Mutating a nanobody against a GIY-YIG nuclease family protein

The target is a GIY-YIG nuclease family protein from Phenylobacterium, possibly a single domain of it: MQDFIELLGASGAAYRFRRRLTGTPHLPAAGNYVLVQETASGFKVLTVGASLDLSTLRPPSAARTGRRQSHLFTRLNIARAARTAEHEDLAANYQAARLVTDDA

The starting nanobody, numbered sequentially along its chain: QVQLQESGGGLVQAGDSLRLSCAASGRTSSIDFVGWFRQAPGKEREFVAGINWGRGYTHYADFVKGRFTISRDNVKNTVYLQMNSLKPEDTAVYYCAADVDLVGTTSSSFYKYWGQGTQVTVSS

The predicted pose of the binder on its target:
């Protein structure tokens, strides 16, 4: 799996995310994240999220037999206004994804 | 189940224009995003431009700087890359790629469907 993914929002802006490895600590910083699932035809964005503390996120475990593997990607984004705007831009593009935020 | 075929490459001089085409066939209704990538000898494949199939929004790599324009014709299931003001550093094999699940990315490793490539050579 690639260490980085660059995703486009509905505006056409690109946002770079770094893959969060299982067992590696993350900085306790605010930011955006996506959960990406492997599929037979490629990859699918399952979740678009924003978090006040990315270190509280748990990377997915190795997929069980008969399940598709998922990967957590994070993007540091400390300023609330930018984090919220990017979340909304990504959410508008990934309308089938689950939307999660804890920085209300 | 998506097949892609590029065309329109060739040998041109610096300053010239070329228009590349990427014709899609098969299950084209499932396409979400089409990207153009290029690969020069000894270099990694890099994103050039992409277009969302349904909504039509576009994204360009920084090196394009307004010289290239991506567009689509949904009736013909074809994506075009108009390349103007070509420079020798634009010399590469150009590939189109389709994404059917991930709505758009500049990351080549996330695309499953690729064309065979078309050579663009820009002489000084």
């Amino acid at each position: 799996m690639q260490d980085f993914i660059e995703l486009l929002g509905a505006s056409g802006a690109a946002y770079r995310f770094r893959r969060r490895l299982t067992g590696t600590p993350h900085l306790p910083a605010a930011g955006n994240y996506v959960l990406v699932q492997e599929t037979a035809s490629g990859f699918k964005v399952l979740t678009v999220g924003a978090s006040l503390d990315l270190s509280t996120l748990r990377p997915p475990s190795a997929a069980r037999t008969g399940r598709r593997q998922s990967h957590l990607f994070t993007r540091l984004n400390i300023a609330r206004a930018a984090r919220t705007a990017e979340h909304e831009d990504l959410a508008a593009n990934y309308q089938a994804a689950r939307l999660v935020t804890d920085d209300a | 189940q998506v097949q892609l075929q590029e065309s329109g490459g060739g040998l041109v001089q610096a300053g010239d224009s070329l228009r590349l085409s990427c014709a899609a066939s098969g299950r084209t209704s499932s396409i979400d995003f089409v990207g153009w990538f290029r690969q020069a000898p000894g270099k990694e494949r890099e994103f050039v431009a992409g277009i969302n199939w349904g909504r039509g929004y576009t994204h360009y790599a920084d090196f394009v700087k307004g010289r290239f324009t991506i567009s689509r014709d949904n009736v013909k299931n074809t994506v075009y890359l108009q390349m103007n003001s070509l420079k020798p550093e634009d010399t590469a094999v150009y590939y189109c790629a389709a994404d059917v699940d991930l709505v758009g990315t500049t990351s080549s490793s996330f695309y499953k469907y690729w064309g065979q490539g078309t050579q663009v050579t820009v002489s000084s």

All structures and outcomes here are computed, not measured, so real binding may differ.

Problem 1. How does the starting nanobody respond to V103→N and S109→R in CDR3?

Solution. It ranks worse, and the start remains the current lead. V103 lies against target Y94, and S109 against target Q2. The variant has no reliable pose, so the added polarity at 103 and the bulk and charge at 109 are both suspects.

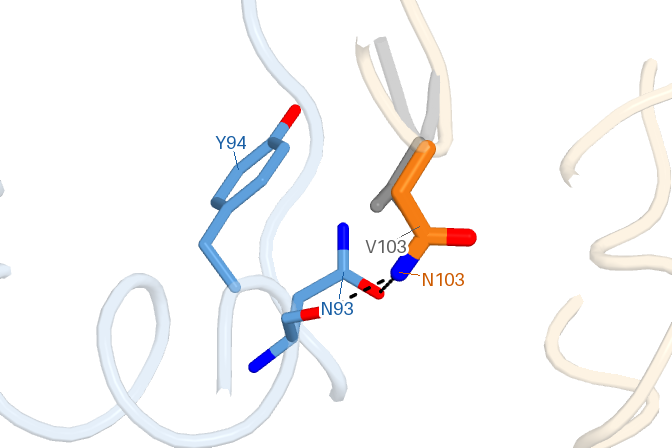
V103→N beside target N93 and Y94, with the old side chain gray, the new one orange and the target's residues blue. The close-ups each come from a single predicted structure, whose polar contacts are dashed; a bond that most other predictions lack is treated as absent in the text.

Problem 2. What follows from R55→G in CDR2 with S107→D in CDR3?

Solution. Predicted affinity is lower. R55 and S107 hydrogen-bond to the target backbone, at A92 and E6 respectively. Glycine has no side chain to offer, and aspartate cannot donate as serine does. Either could matter, but the variant's placement is uncertain.

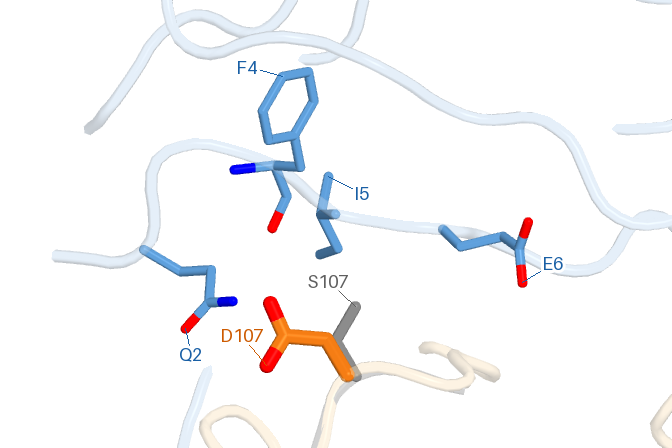
S107→D laid onto the earlier pose, near target I5 and E6.

Problem 3. How do R55→S in CDR2 and D101→I in CDR3 fare?

Solution. The pair is inferior by the score. D101 hydrogen-bonds to target T39 and S41 and touches K44. Isoleucine's side chain cannot make those bonds, and serine probably falls short of target A92. No dependable pose emerges to show which counts more.

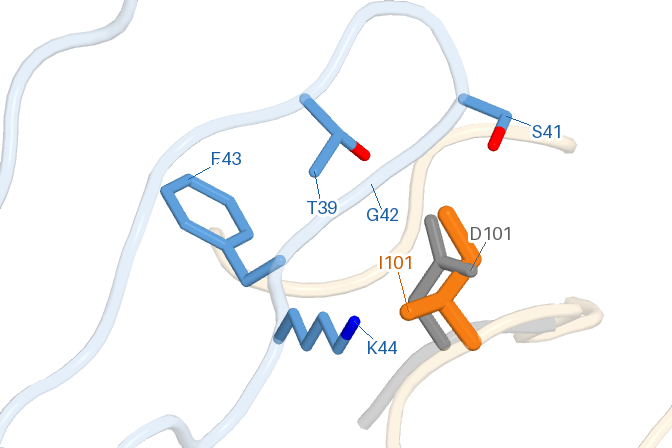
D101→I near target T39, S41 and K44.

Problem 4. What about F33→L in CDR1 with S109→D in CDR3?

Solution. This variant ranks worse. F33 rests on target L8, which leucine may cover less well, while aspartate brings a charge next to target Q2. The complex is too uncertain to separate these effects.

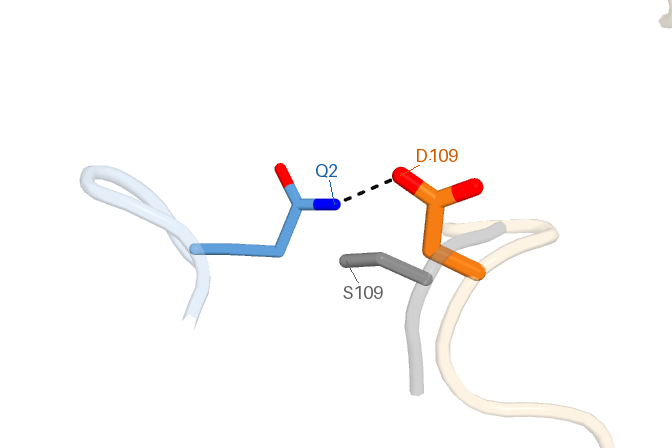
S109→D beside target Q2.

Problem 5. What does K112→Q in CDR3 do alone?

Solution. It lowers predicted affinity. K112 leans on target S41 in a loop. The new contacts cannot be trusted, but lysine's length or positive charge may be useful here.

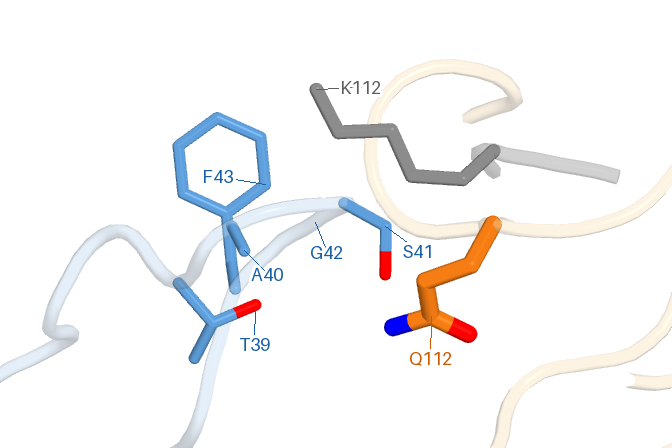
K112→Q by target A40, S41 and G42.

Problem 6. How does F110→Y in CDR3 compare with the current lead?

Solution. It ranks worse, with no convincing pose. F110 nestles among target M1, Q2, I5 and F43. Tyrosine adds only a hydroxyl, which plausibly lacks room or a bonding partner in this largely hydrophobic patch.

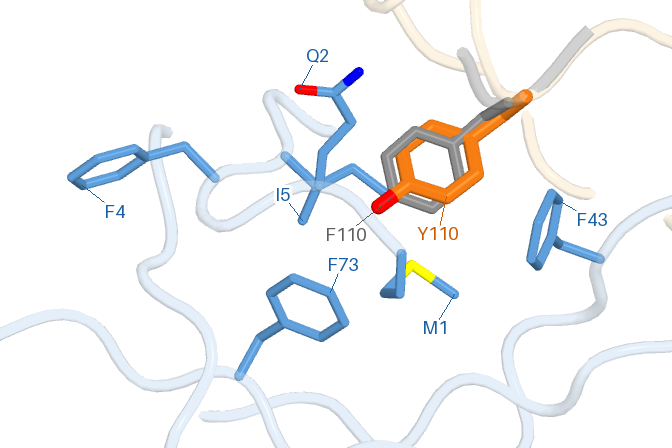
F110→Y among target M1, Q2, I5 and F43.

Problem 7. What comes of R55→H in CDR2 with G104→P in CDR3?

Solution. Predicted affinity is lower, and the binding position is unclear. The backbone of G104 hydrogen-bonds to the backbone of target L8 and to target Y94. Proline lacks an amide hydrogen and restricts the loop, so it may upset this arrangement. Histidine may also miss R55's bond to target A92.

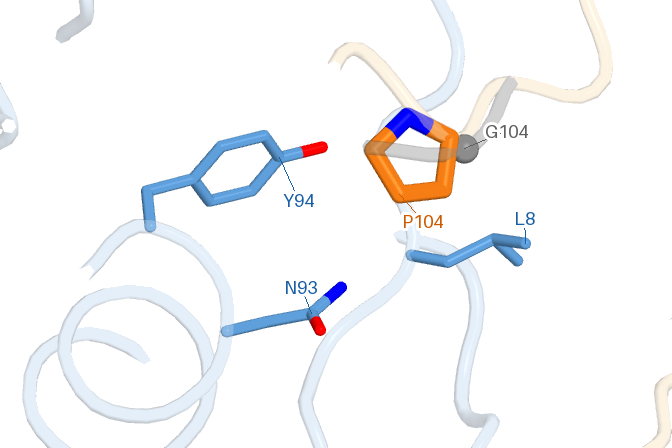
G104→P near target L8, N93 and Y94.

Problem 8. Where do Y57→H in CDR2 and T105→H in CDR3 leave the design?

Solution. It is inferior by the score. Y57 touches target N93, and T105 hydrogen-bonds to the backbone of target E6. Histidine is less hydrophobic than tyrosine and bulkier than threonine, but without a firm pose neither mutation can be singled out.

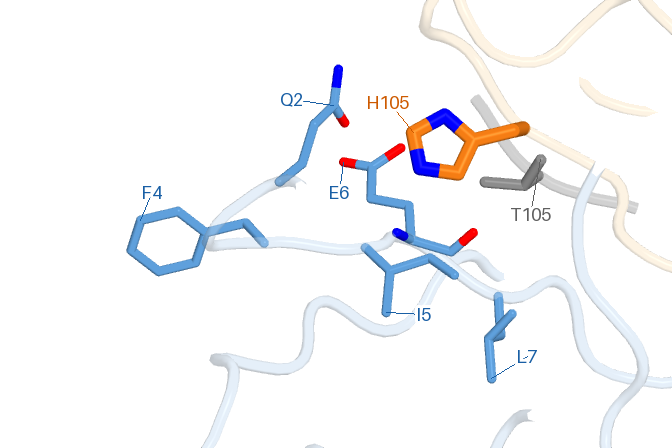
T105→H alongside target I5, E6 and L7.

Problem 9. What is the effect of Y57→F in CDR2?

Solution. Predicted affinity is higher, and this variant becomes the current lead. F57 keeps tyrosine's contact with target N93 and adds target L8 and A10. Losing the hydroxyl seems to let the ring settle against these nonpolar side chains. The nanobody's L102 also gains contact with target I5 and F43, and a backbone hydrogen bond to target Y94.

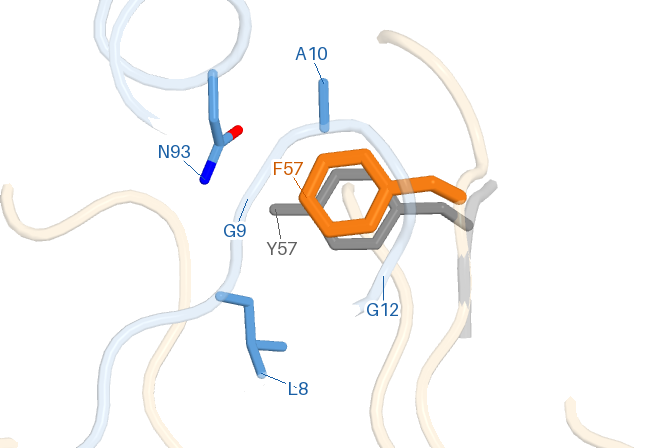
Y57→F near target L8, A10 and N93.

Problem 10. How do F110→T and K112→R in CDR3 perform?

Solution. They rank far worse, and no reliable pose is found. Threonine is probably too small and polar to replace F110 against target I5 and F43. In the current lead, K112 bonds to the backbone of target A40 and touches S41 and G42. Arginine keeps its charge but may fit differently.

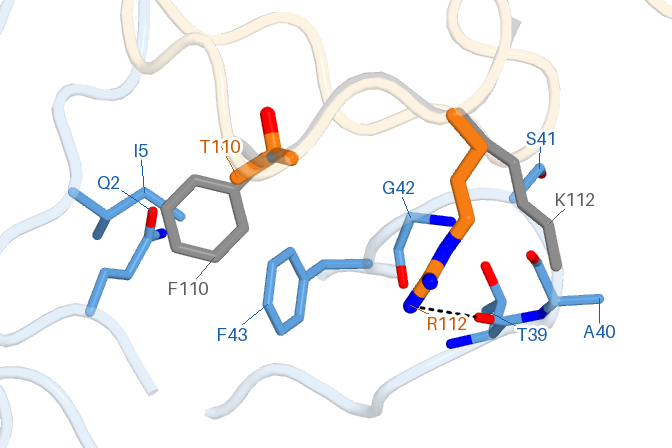
F110→T and K112→R near target I5, A40, S41, G42 and F43.

Problem 11. What happens with G104→Y in CDR3?

Solution. The design ranks worse, and its placement is doubtful. G104 holds target L8 and Y94 through its backbone. A large ring may crowd that close approach, or the loop may need glycine's flexibility. Both readings also fit the proline trial.

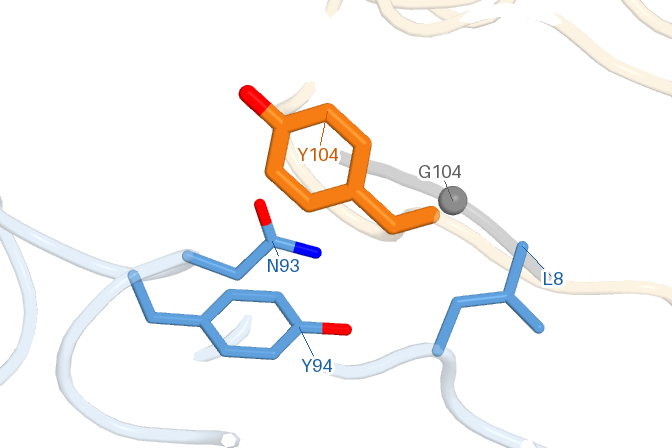
G104→Y near target L8, N93 and Y94.

Problem 12. What does F110→L in CDR3 change?

Solution. Predicted affinity is about the same, so the current lead stays. Leucine still meets target M1, I5 and F43 but leaves Q2, which now hydrogen-bonds to the nanobody's S109. The nanobody's L102 loses target I5. An aromatic ring appears dispensable at 110.

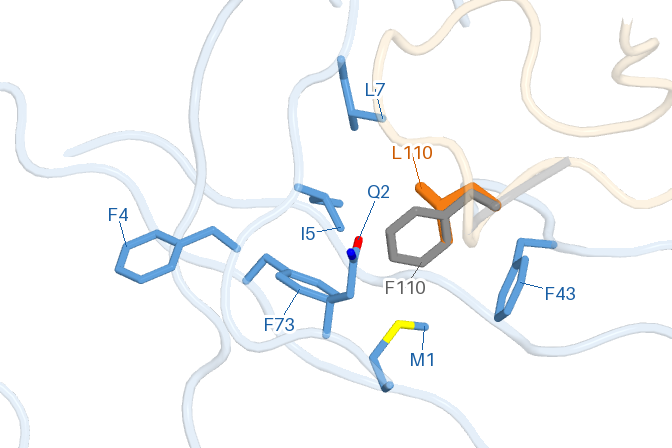
F110→L among target M1, Q2, I5 and F43.

Problem 13. And if F110→L comes with V103→G, also in CDR3?

Solution. The pair is superior by the score, and both mutations enter the current lead. Glycine gives up valine's contact with target Y94 but keeps the backbone bond to target N93. L110 sits on target I5 and F43. Elsewhere, L102 gains target K44 and S109 bonds to target Q2, while F57 loses target L8 and N93, and H59 its bond to target G12. Since F110→L alone is neutral, the gain points to glycine, at least in this combination, perhaps because it relaxes the loop.

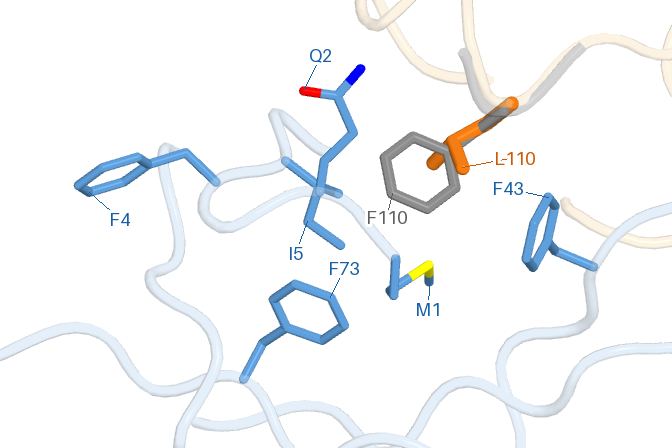
F110→L near target I5 and F43.

Problem 14. What results from T58→V in CDR2 with D99→L in CDR3?

Solution. The design ranks far better, and both mutations carry forward into the current lead. Neither old residue touches the target consistently. V58 only grazes target G12, and L99 makes no lasting contact. R55 gains target A10 but loses a bond to the backbone of target N93, F57 gains target L8 and G12, and L102 loses its packing and backbone bond with target F43. These shifts do not clearly explain so large a gain. The more hydrophobic residues may help shape the loops, though their separate effects are unknown.

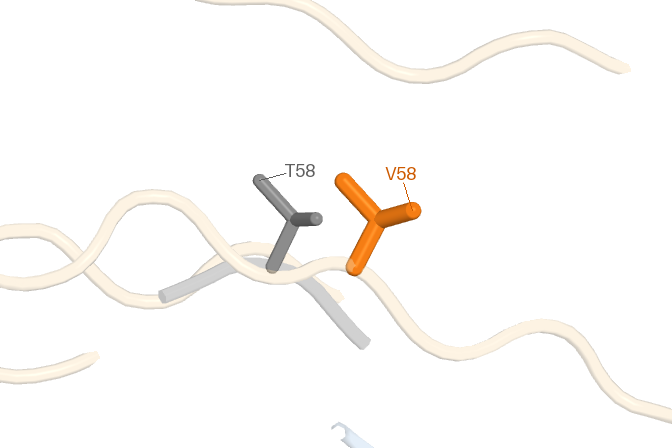
T58→V, with no target residue close enough to be drawn.

Problem 15. How do G103→L and L110→M in CDR3 compare?

Solution. Predicted affinity is far lower. L103 presses on target N93 and Y94, but glycine's backbone bond to N93 is gone, and neighbouring L102 loses target K44. M110 keeps leucine's contacts with target I5 and F43 but not M1. Bulk at 103 may displace the loop, though methionine could share the cost.

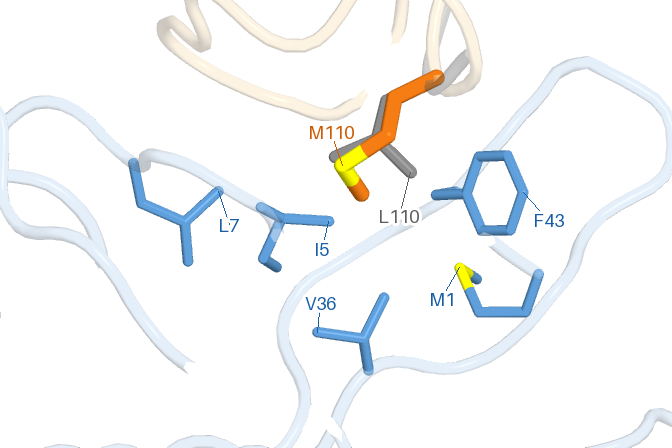
L110→M near target M1, I5 and F43.

Problem 16. What do T106→L and L110→R in CDR3 bring?

Solution. The variant is far inferior by the score and has no trustworthy pose. T106 lies against target E6 and hydrogen-bonds to it through both backbone and side chain. Leucine lacks the hydroxyl, while arginine brings a charge to the nonpolar patch of target M1, I5 and F43. Either could be costly.

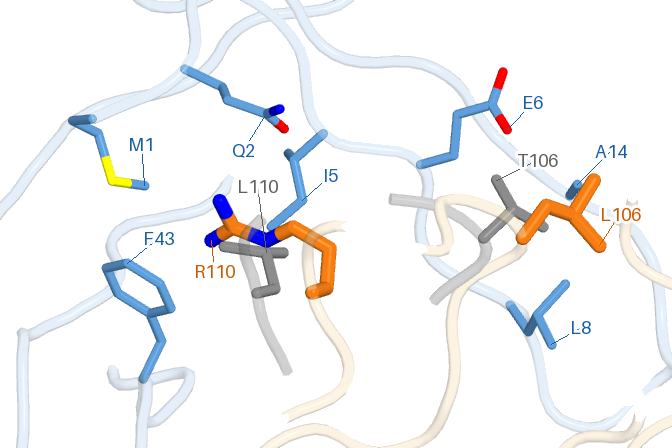
T106→L and L110→R near target M1, I5, E6 and F43.

Problem 17. What is the outcome of H59→G in CDR2 with G103→A in CDR3?

Solution. It ranks far worse. H59 touches target L8 and bonds to the backbone of target G12, whereas glycine merely brushes G12. Like leucine, A103 meets target N93 and Y94 without the backbone bond to N93. R55, L102 and K112 also lose target A10, K44 and G42, respectively. Even a methyl group at 103 may be unwelcome, but the missing histidine could explain the drop too.

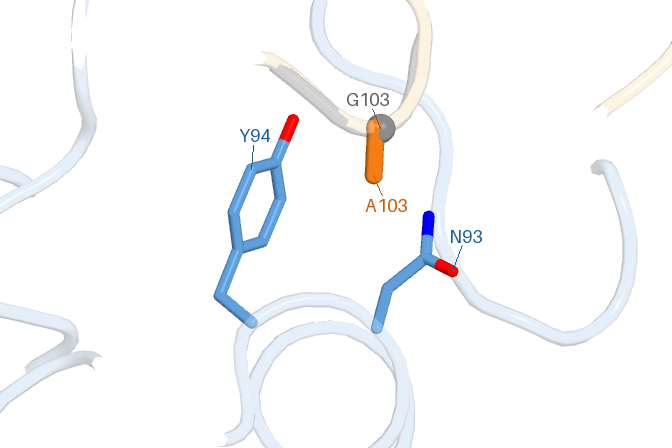
G103→A beside target N93 and Y94.

The best design comes from trial 14 and carries Y57→F, T58→V, D99→L, V103→G and F110→L. It ranks far better than the start, and its interface is predicted with confidence.

Its sequence is: QVQLQESGGGLVQAGDSLRLSCAASGRTSSIDFVGWFRQAPGKEREFVAGINWGRGFVHYADFVKGRFTISRDNVKNTVYLQMNSLKPEDTAVYYCAALVDLGGTTSSSLYKYWGQGTQVTVSS

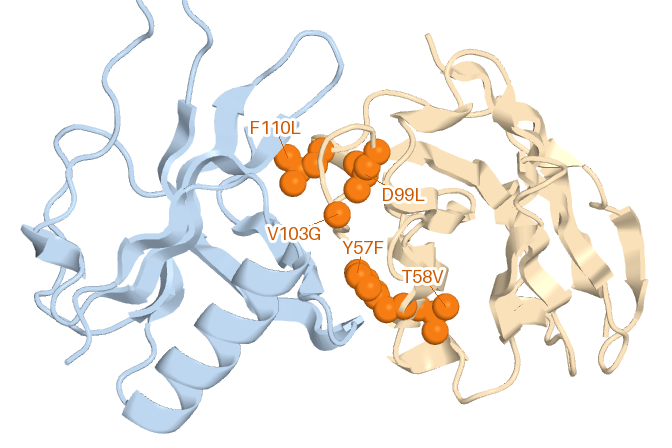
The final complex, with the target pale blue, the nanobody pale orange and side chains that differ from the start as orange spheres.

The predictions favor a CDR3 that hydrogen-bonds along the target strand from E6 to L8, using glycine at 104 and small hydroxyl-bearing residues at 105 to 107. Beside target N93 and Y94, they favor glycine at 103, with L102 against target K44 and Y94. The patch at target M1, I5 and F43 suits leucine or phenylalanine at 110, and the target loop from A40 to G42 suits lysine at 112.

Around target L8, A10 and G12, the favored design uses phenylalanine at 57, supported by F33 and H59, while R55 bonds to the backbone of target A92. The hydrophobic pair V58 and L99 is also favored, despite hardly meeting the target. Single mutations argue against tyrosine at 57, 104 or 110 and glutamine at 112. Paired mutations suggest, less firmly, avoiding a side chain at 103, charge at 109 or 110, and the loss of hydrogen-bonding groups at 55, 59 and 105 to 107.